# Substitutions in a minibinder against a water stress and hypersensitive response domain

The target was a water stress and hypersensitive response domain-containing protein, possibly a single domain of it.

Target sequence: MKKMAFAAIALGLVACAPAQQQRLVYPPTVEVERIQLTSFSLPAPGRAAVAGVRLELNVDNPNPLPVRLVQLAGVLVLDGQEAGTVTVPDIRLPGQGRARQVAQLTLPVTFKTATTFLNIARGQEVSYRLDGTLTADLGPLGQPTFGPFTLTQGVWKQAPLSVF

Starting minibinder, 63 residues: SDTLNLFPDEDGESSIERLRKLIEFFDKLLEYFEREDGDEEKEMIRKLKEFVEELKEYLRRNQ

The predicted pose of the binder on its target:
């Protein structure tokens, strides 16, 4: 009898800890499939030059039920410099499935970011980090926002522009 | 227009013409930075000038 009571106490402590680690809804995960510098636009008075950047994302739903994201919203950081914002509305994810998303970004080429775009133009590596939030639509349960946190990070490299 | 498309799939634009436009873009970027006066821009301006000279050298080699 004492061994059963002692084991019940130990199981109670273990049960409390695992229950705190189990979630009813897990946030989707984000990975960058590709980043591509696609264009440059000339500066004008009162407006910096801009770089056109195509950002291809994979968003994965670990939950068994379908999830709709009202919004993925974030800040793209390149080589430690904030480069611009990313907003992707209405991401529909199958249960335990994924969706591919493409964001076309317009990123300022300023004194602080010009080295990043120069490095890409030379075919050199640029580190990236996407920090932000995911807002889910749970119908009657509301629209919770997950984050802010680092959604994804990695290295961006493409062929040098001079090899045309 | 004011926008240089770096990877036009169906443009028919030669790679030499794109290289000339790229040189023009960075030359104009340099003019913009140099007008805005600032000690913080000196290193960036030097790096941009070196890059433009590299592009001009590539253009000379491929004409």
């Amino acid at each position: 009898m004492k061994k059963m009571a002692f084991a019940a106490i130990a199981l109670g402590l273990v049960a409390c800890a695992p229950a705190q680690q189990q979630r009813l809804v897990y946030p989707p995960t984000v990975e960058v499939e590709r980043i591509q510098l696609t264009s440059f636009s000339l500066p004008a008075p009162g407006r910096a030059a801009v770089a056109g950047v195509r950002l291809e994302l994979n968003v994965d739903n670990p939950n068994p039920l379908p999830v709709r994201l009202v919004q993925l919203a974030g800040v793209l950081v390149l080589d430690g410099q904030e480069a611009g914002t990313v907003t992707v509305p209405d991401i529909r994810l199958p249960g335990q499935g994924r969706a591919r998303q493409v964001a076309q970004l317009t990123l300022p080429v300023t004194f602080k970011t010009a080295t990043t775009f120069l490095n890409i133009a030379r075919g050199q590596e640029v580190s990236y980090r996407l920090d932000g939030t995911l807002t889910a639509d749970l119908g009657p349960l509301g629209q919770p926002t997950f984050g802010p946190f680092t959604l994804t990070q990695g290295v961006w490299k493409q062929a040098p522009l001079s090899v045309f | 227009s004011d926008t240089l498309n770096l990877f036009p799939d169906e443009d028919g634009e030669s790679s030499i013409e794109r290289l000339r436009k790229l040189i023009e873009f960075f030359d104009k970027l340099l003019e913009y930075f140099e007008r805005e006066d600032g000690d913080e821009e000196k290193e960036m301006i030097r790096k941009l000038k070196e890059f433009v000279e590299e592009l001009k050298e590539y253009l000379r080699r491929n004409q």

The site on the target comprised a strand from Q36 to S41, a helical stretch from A114 to R122, and loops including L42 to P43, V109 to K112 and the tail from L161 to F164. The binder met it with a short N-terminal strand, the loops on either side, and a helical body.

All structures and changes in binding described here were predicted by a computational model, and none was measured. Each step was compared with the working design, meaning the best design up to that point.

## Step 1: L6R+S15L

With L6R+S15L, the binder ended up with worse predicted binding. Binder loop residue L6 had lain against target L37 through F40 and L161, while helical S15 had hydrogen-bonded to the backbone of target F164. The variant could not be placed reliably. A charge in that largely nonpolar patch may have been costly, though the two substitutions were not separated. Neither was kept.

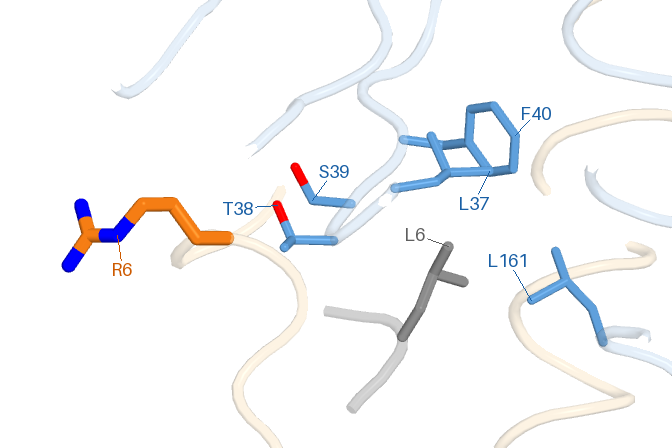
L6R near target L37, F40 and L161, with the variant laid onto the earlier pose; the old side chain is gray, the new one orange and target residues blue. In every panel, a dashed line is a polar contact in that particular model; the text goes by what most predictions agree on, which may be fewer bonds.

## Step 2: F26Y+Y32F+F33Y

For binding to the target, F26Y+Y32F+F33Y was predicted to be harmful. On the binder helix, F26 had touched target F40, Y32 target P43, and F33 target T110, F111 and A114. Each substitution only added or removed a hydroxyl, a group that is costly to bury without a partner. With no dependable pose, the cause remained open, and the starting design stayed.

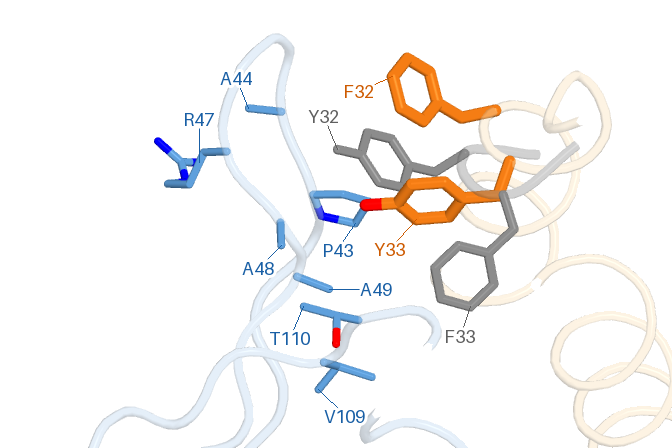
F33Y and Y32F near target P43, V109 and T110, with the variant laid onto the earlier pose.

## Step 3: F7L

What F7L did, basically, was leave predicted binding as it was. In the binder loop, leucine kept the phenylalanine's contacts with target Q36 and T38 but no longer reached F164. The ring's extra reach seemed to contribute little, and the substitution was not adopted.

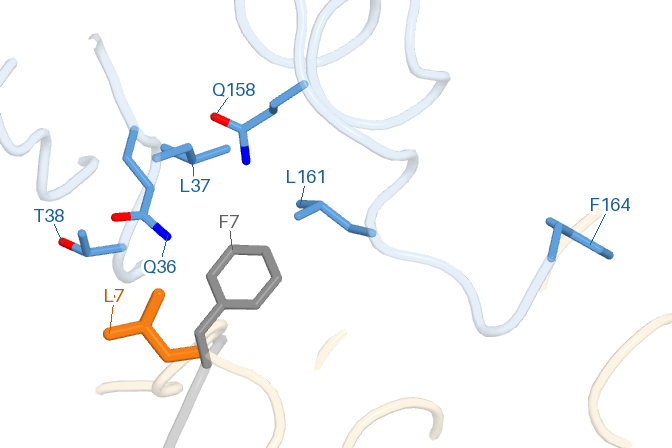
F7L beside target Q36, T38 and F164.

## Step 4: F51K

F51K was a large gain for predicted binding. F51, on the binder helix, had pressed against target L118, A121 and R122, whereas lysine only grazed T115, L118 and N119. Elsewhere, binder S15 and L19 gained contact with target V163, while binder L22 left target L161 and binder M44 left target A114.

Because lysine touched so little, the benefit may have come from removing a bulky ring that kept the binder from settling well. A residue with many neighbors is not necessarily helping. This variant became the working design.

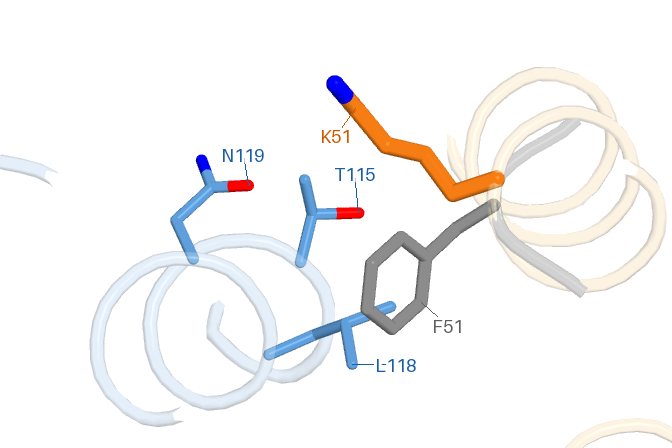
F51K near target T115, L118 and N119, with the old binder laid onto the new pose.

## Step 5: L48R

When the binder carried L48R, its computed affinity fell sharply. Helical L48 had rested on target A114; arginine instead met T115 and hydrogen-bonded to it. Binder F33 also lost touch with target A114. The new bond apparently could not make up for the lost nonpolar packing, and L48 was retained.

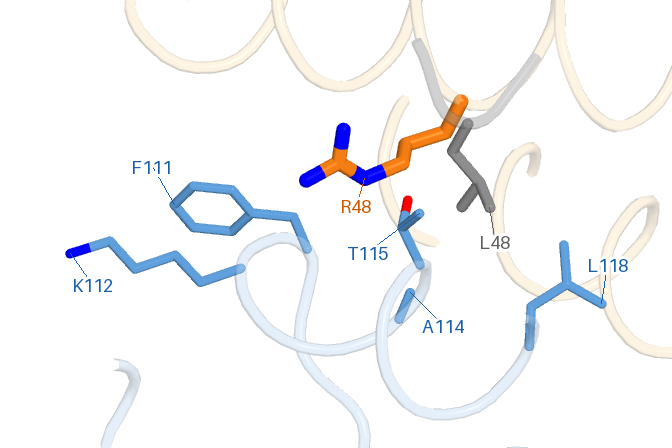
L48R beside target A114, T115 and L118.

## Step 6: L4I+L6F+L19E

For L4I+L6F+L19E, the model expected binding to hold. Binder I4 and F6 preserved the backbone hydrogen bonds to target F40 and T38, and both reached V163. On the binder helix, position 19 traded packing against target V163 and F164 for a salt bridge with R122, which binder E54 gave up. Gains and losses may have cancelled, and the working design stood.

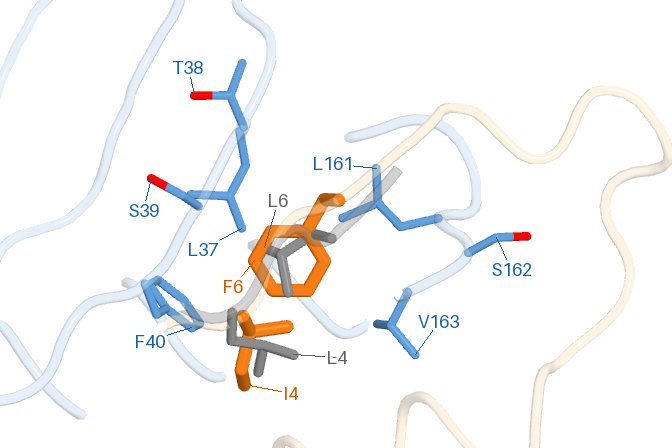
L6F and L4I near target T38, F40 and V163.

## Step 7: S15F

As for S15F, the binder ended up with about the same modelled binding. The helical serine had touched target S162 and V163, and phenylalanine spread over L161, V163 and F164. However, binder L6 and L19 lost contacts with that same tail, suggesting that packing had merely been redistributed. S15 stayed.

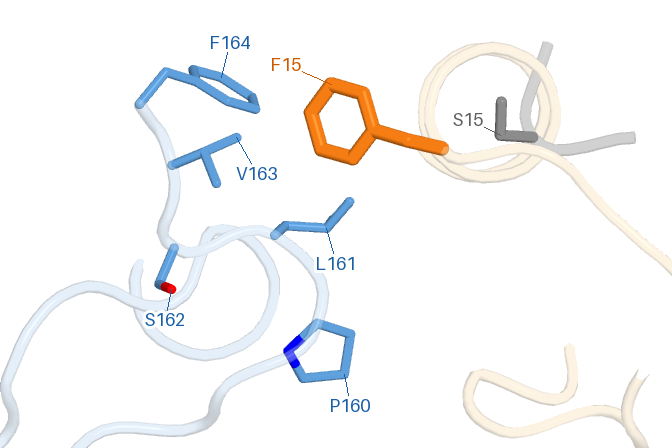
S15F beside target L161, V163 and F164.

## Step 8: F7V+E54D

For predicted binding, F7V+E54D was inconsequential. Binder F7, by now against target Q158 and L161, gave way to a valine touching T38. Shortening helical E54 to aspartate broke its salt bridge with target R122. That bridge looked dispensable, as ion pairs competing with water often are. Neither substitution was carried forward.

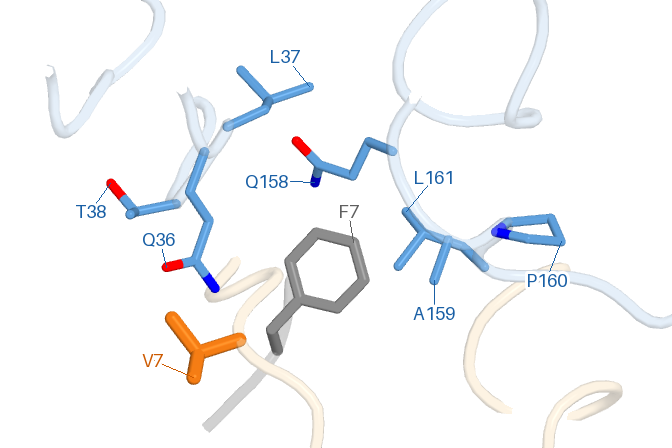
F7V near target T38, Q158 and L161.

## Step 9: F7I+S15Q+F26I

What F7I+S15Q+F26I did was greatly reduce predicted binding. Binder F7 and S15 had touched the target's C-terminal region, and binder F26 had spanned target F40, A114 and L118. No trustworthy pose emerged. Since positions 7 and 15 had tolerated other substitutions, losing the ring at 26 was a plausible but unproven cause. The variant was dropped.

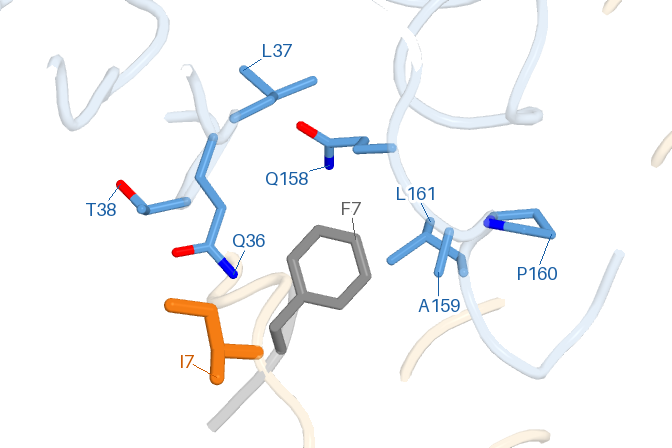
F7I near target Q36, T38, Q158 and L161.

## Step 10: F7N+M44E+V52I

F7N+M44E+V52I was a gain for computed binding. Binder N7 gave up the loop's contacts with target Q158 and L161. In the helix, E44 lay against target F111 and K112 as methionine had, and position 52 made no lasting target contact before or after. Elsewhere, binder L4, L22 and L29 picked up target F40, A121 and P43, respectively.

Glutamate may have suited the positive charge of target K112, although no salt bridge appeared and the contacts singled out no cause. All three substitutions entered the working design.

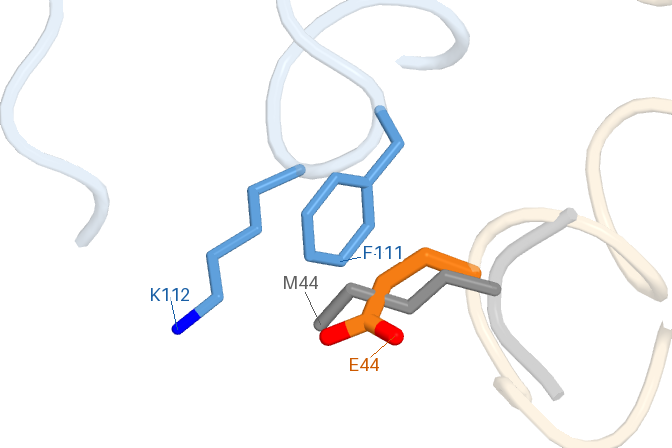
M44E beside target F111 and K112.

## Step 11: L6W+R18M+F26H

Once the binder carried L6W+R18M+F26H, its predicted affinity dropped steeply. Binder W6 kept the contacts along the target strand and, like M18, packed against target L161. Binder H26 still met target F40 and L118 but lost A114. A smaller, more polar ring may have suited that nonpolar patch poorly, or tryptophan may have crowded the strand. The set was discarded.

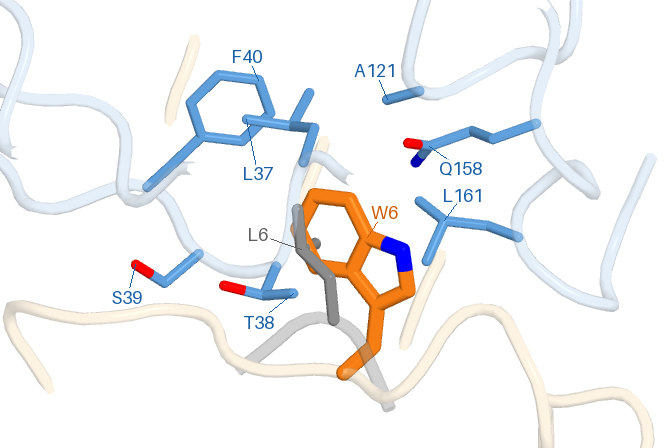
L6W beside target L37, T38, F40 and L161.

## Step 12: E41G+Y58I

For E41G+Y58I, the model expected binding to rise. Both positions lay in the binder's helical body. E41 had made no stable target contact, and glycine only brushed target F111. Y58 had touched target V163 and hydrogen-bonded to its backbone, whereas isoleucine sat against F164. Binder D37 and E40 gained contact with target F111, and binder E54 regained its bridge to target R122.

A compact nonpolar side chain may have fitted the target's tail better, or removing the glutamate may have eased the approach to F111. Both substitutions joined the working design.

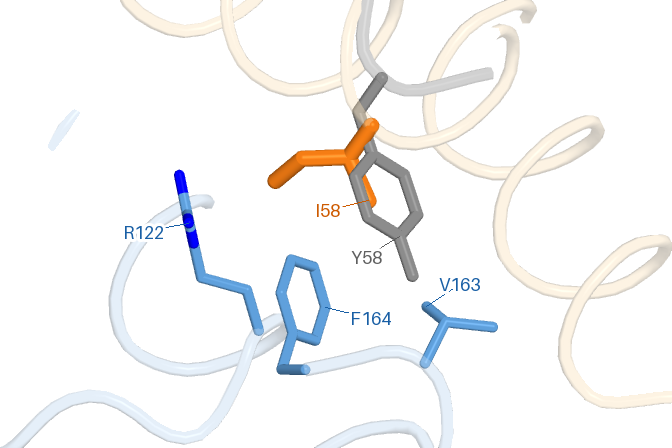
Y58I near target R122, V163 and F164.

## Step 13: N5P+K28R

With N5P+K28R, the binder was predicted to bind about as well as before. Position 5, in the binder strand, only skimmed the target as either residue. Helical R28 leaned on target L42 as lysine had, offering the same charge and a similar nonpolar stem. The working design was unchanged.

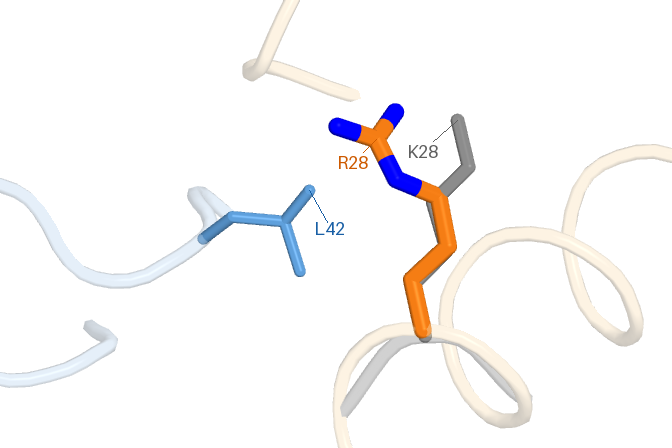
K28R beside target L42.

## Step 14: F26Y

For modelled binding, F26Y alone made little difference. Tyrosine kept the ring's contacts with target F40, A114 and L118 and hydrogen-bonded to the backbone of the latter two, perhaps just repaying the cost of burying its hydroxyl. This pointed toward Y32F or F33Y as the trouble in step 2, though the surrounding design had since changed. F26 remained.

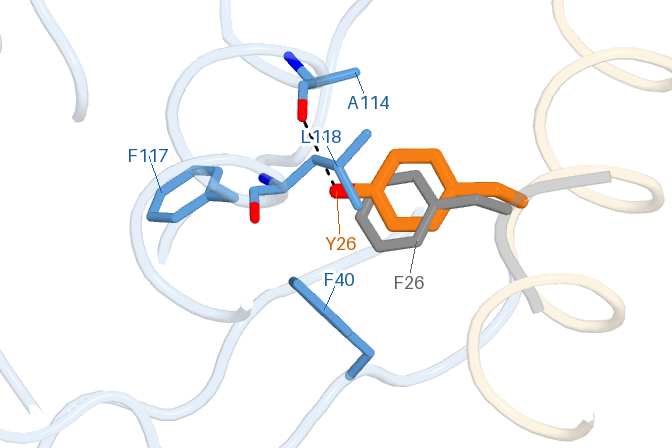
F26Y among target F40, A114, F117 and L118.

## Step 15: D37Y

What D37Y did, in essence, was leave computed binding where it stood. Both side chains reached from the binder helix to target F111, and no other contacts shifted. An extra aromatic ring there apparently offered no advantage, and it was not kept.

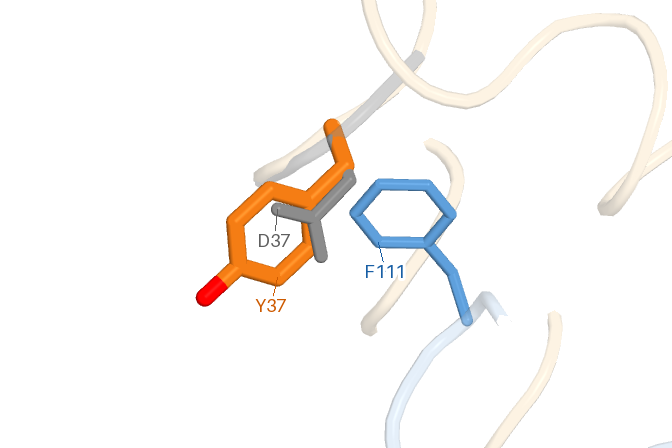
D37Y beside target F111.

## Step 16: D2E

D2E was binding-neutral in the prediction. This binder loop residue stopped packing against target L42 but preserved its backbone hydrogen bond to it. The main chain probably mattered more here than side-chain length. D2 stayed.

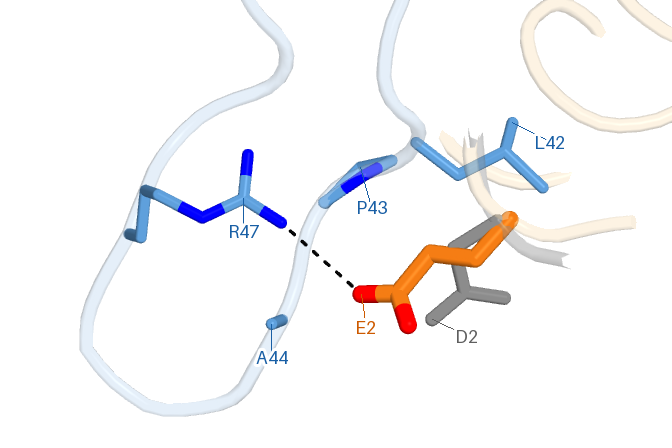
D2E near target L42, P43 and R47.

## Step 17: L4Y+R18L

When the binder carried L4Y+R18L, its expected affinity held steady. Binder Y4 kept the strand's backbone bond to target F40 while its packing moved from F40 to L42. Helical L18 touched target L161 as arginine had, suggesting that this contact needed no charge. The pair was not adopted.

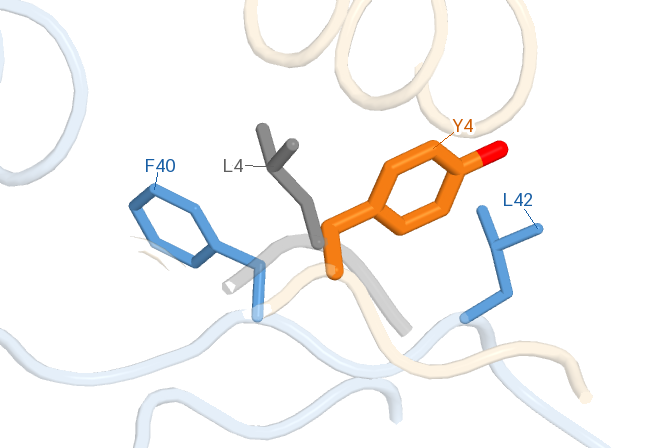
L4Y beside target F40 and L42.

## Step 18: D2P+L22I+F33N

For D2P+L22I+F33N, the model expected binding to fall. Binder P2 kept the backbone bond to target L42, but packing along the helix thinned. Binder I22 lost target F40 and L118, keeping only A121, and binder N33 lost target T110 and A114, keeping only F111. Those losses offered the likeliest explanation, though neither substitution was isolated. The variant was set aside.

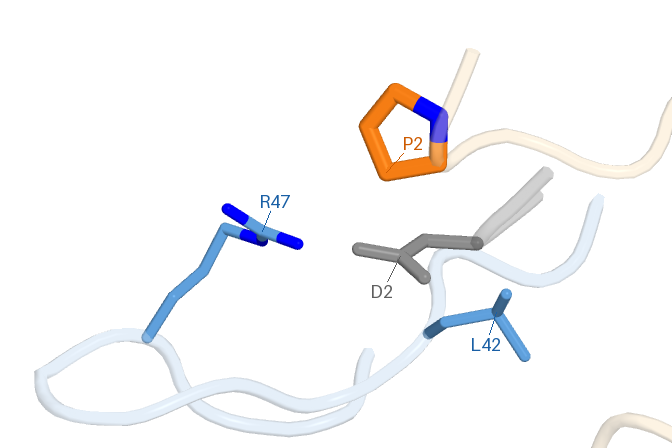
D2P near target L42 and R47.

## Step 19: I16T+E44L

As for I16T+E44L, the binder ended up with weaker predicted binding. Helical I16 had packed against target V163, which the smaller, more polar threonine hardly reached. Binder L44 kept target F111 and added K112, but lacked glutamate's negative charge. Looser packing on the tail or a poorer charge match could have been responsible. Neither substitution was kept.

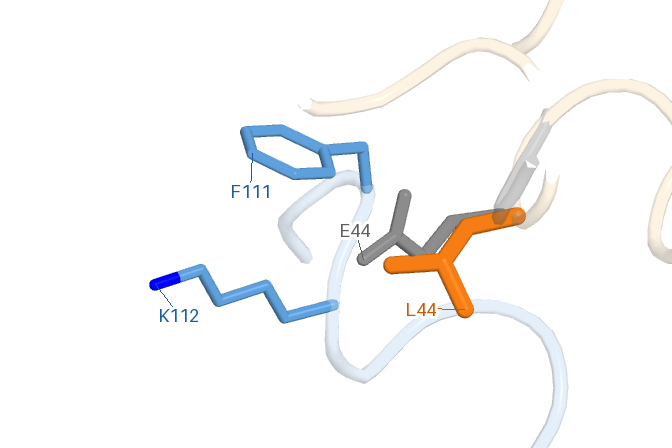
E44L beside target F111 and K112.

## The resulting design

The best design overall came from step 12 and carried F7N+E41G+M44E+F51K+V52I+Y58I. Its predicted binding was far better than that of the starting design, and its interface was modelled with confidence.

Final sequence: SDTLNLNPDEDGESSIERLRKLIEFFDKLLEYFEREDGDEGKEEIRKLKEKIEELKEILRRNQ

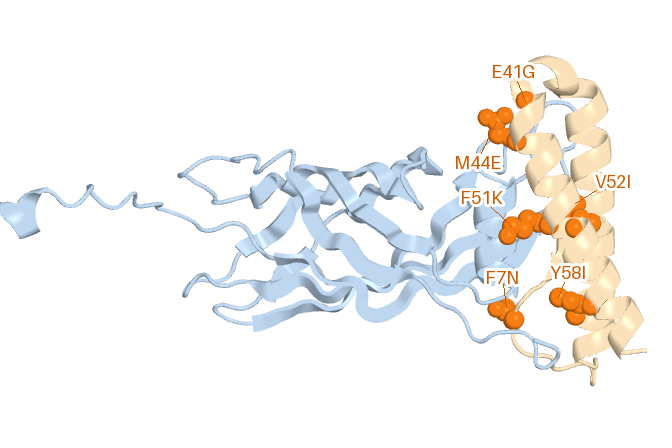
The whole final complex, with the target pale blue, the binder pale orange and side chains that differ from the start as orange spheres.

## What this target wants from a binder

The predictions favored backbone pairing from binder positions 2, 4 and 6 to target L42, F40 and T38. Side chains had some latitude there, with leucine or phenylalanine both acceptable at 6.

Beside that pairing, they favored a nonpolar helical face. Binder L22, F25 and F26 gathered around target F40, while binder F26, F33 and L48 covered target A114. Position 26 accepted phenylalanine or tyrosine. Aliphatic side chains at binder 16, 19, 55 and 58 met the target's tail. The clearest single preference was for lysine over phenylalanine at 51, whereas glutamate at 44 and isoleucine at 58 were favored only in combinations.

The predictions argued most directly against arginine at binder 48. Less certainly, because other substitutions came with them, they disfavored arginine or tryptophan at 6, threonine at 16, isoleucine at 22, isoleucine or histidine at 26, tyrosine or asparagine at 33, and leucine at 44. Added rings at 15 or 37 brought no predicted benefit, and the salt bridge to target R122 appeared optional. Overall, the model favored keeping the central nonpolar packing intact over simply adding contacts.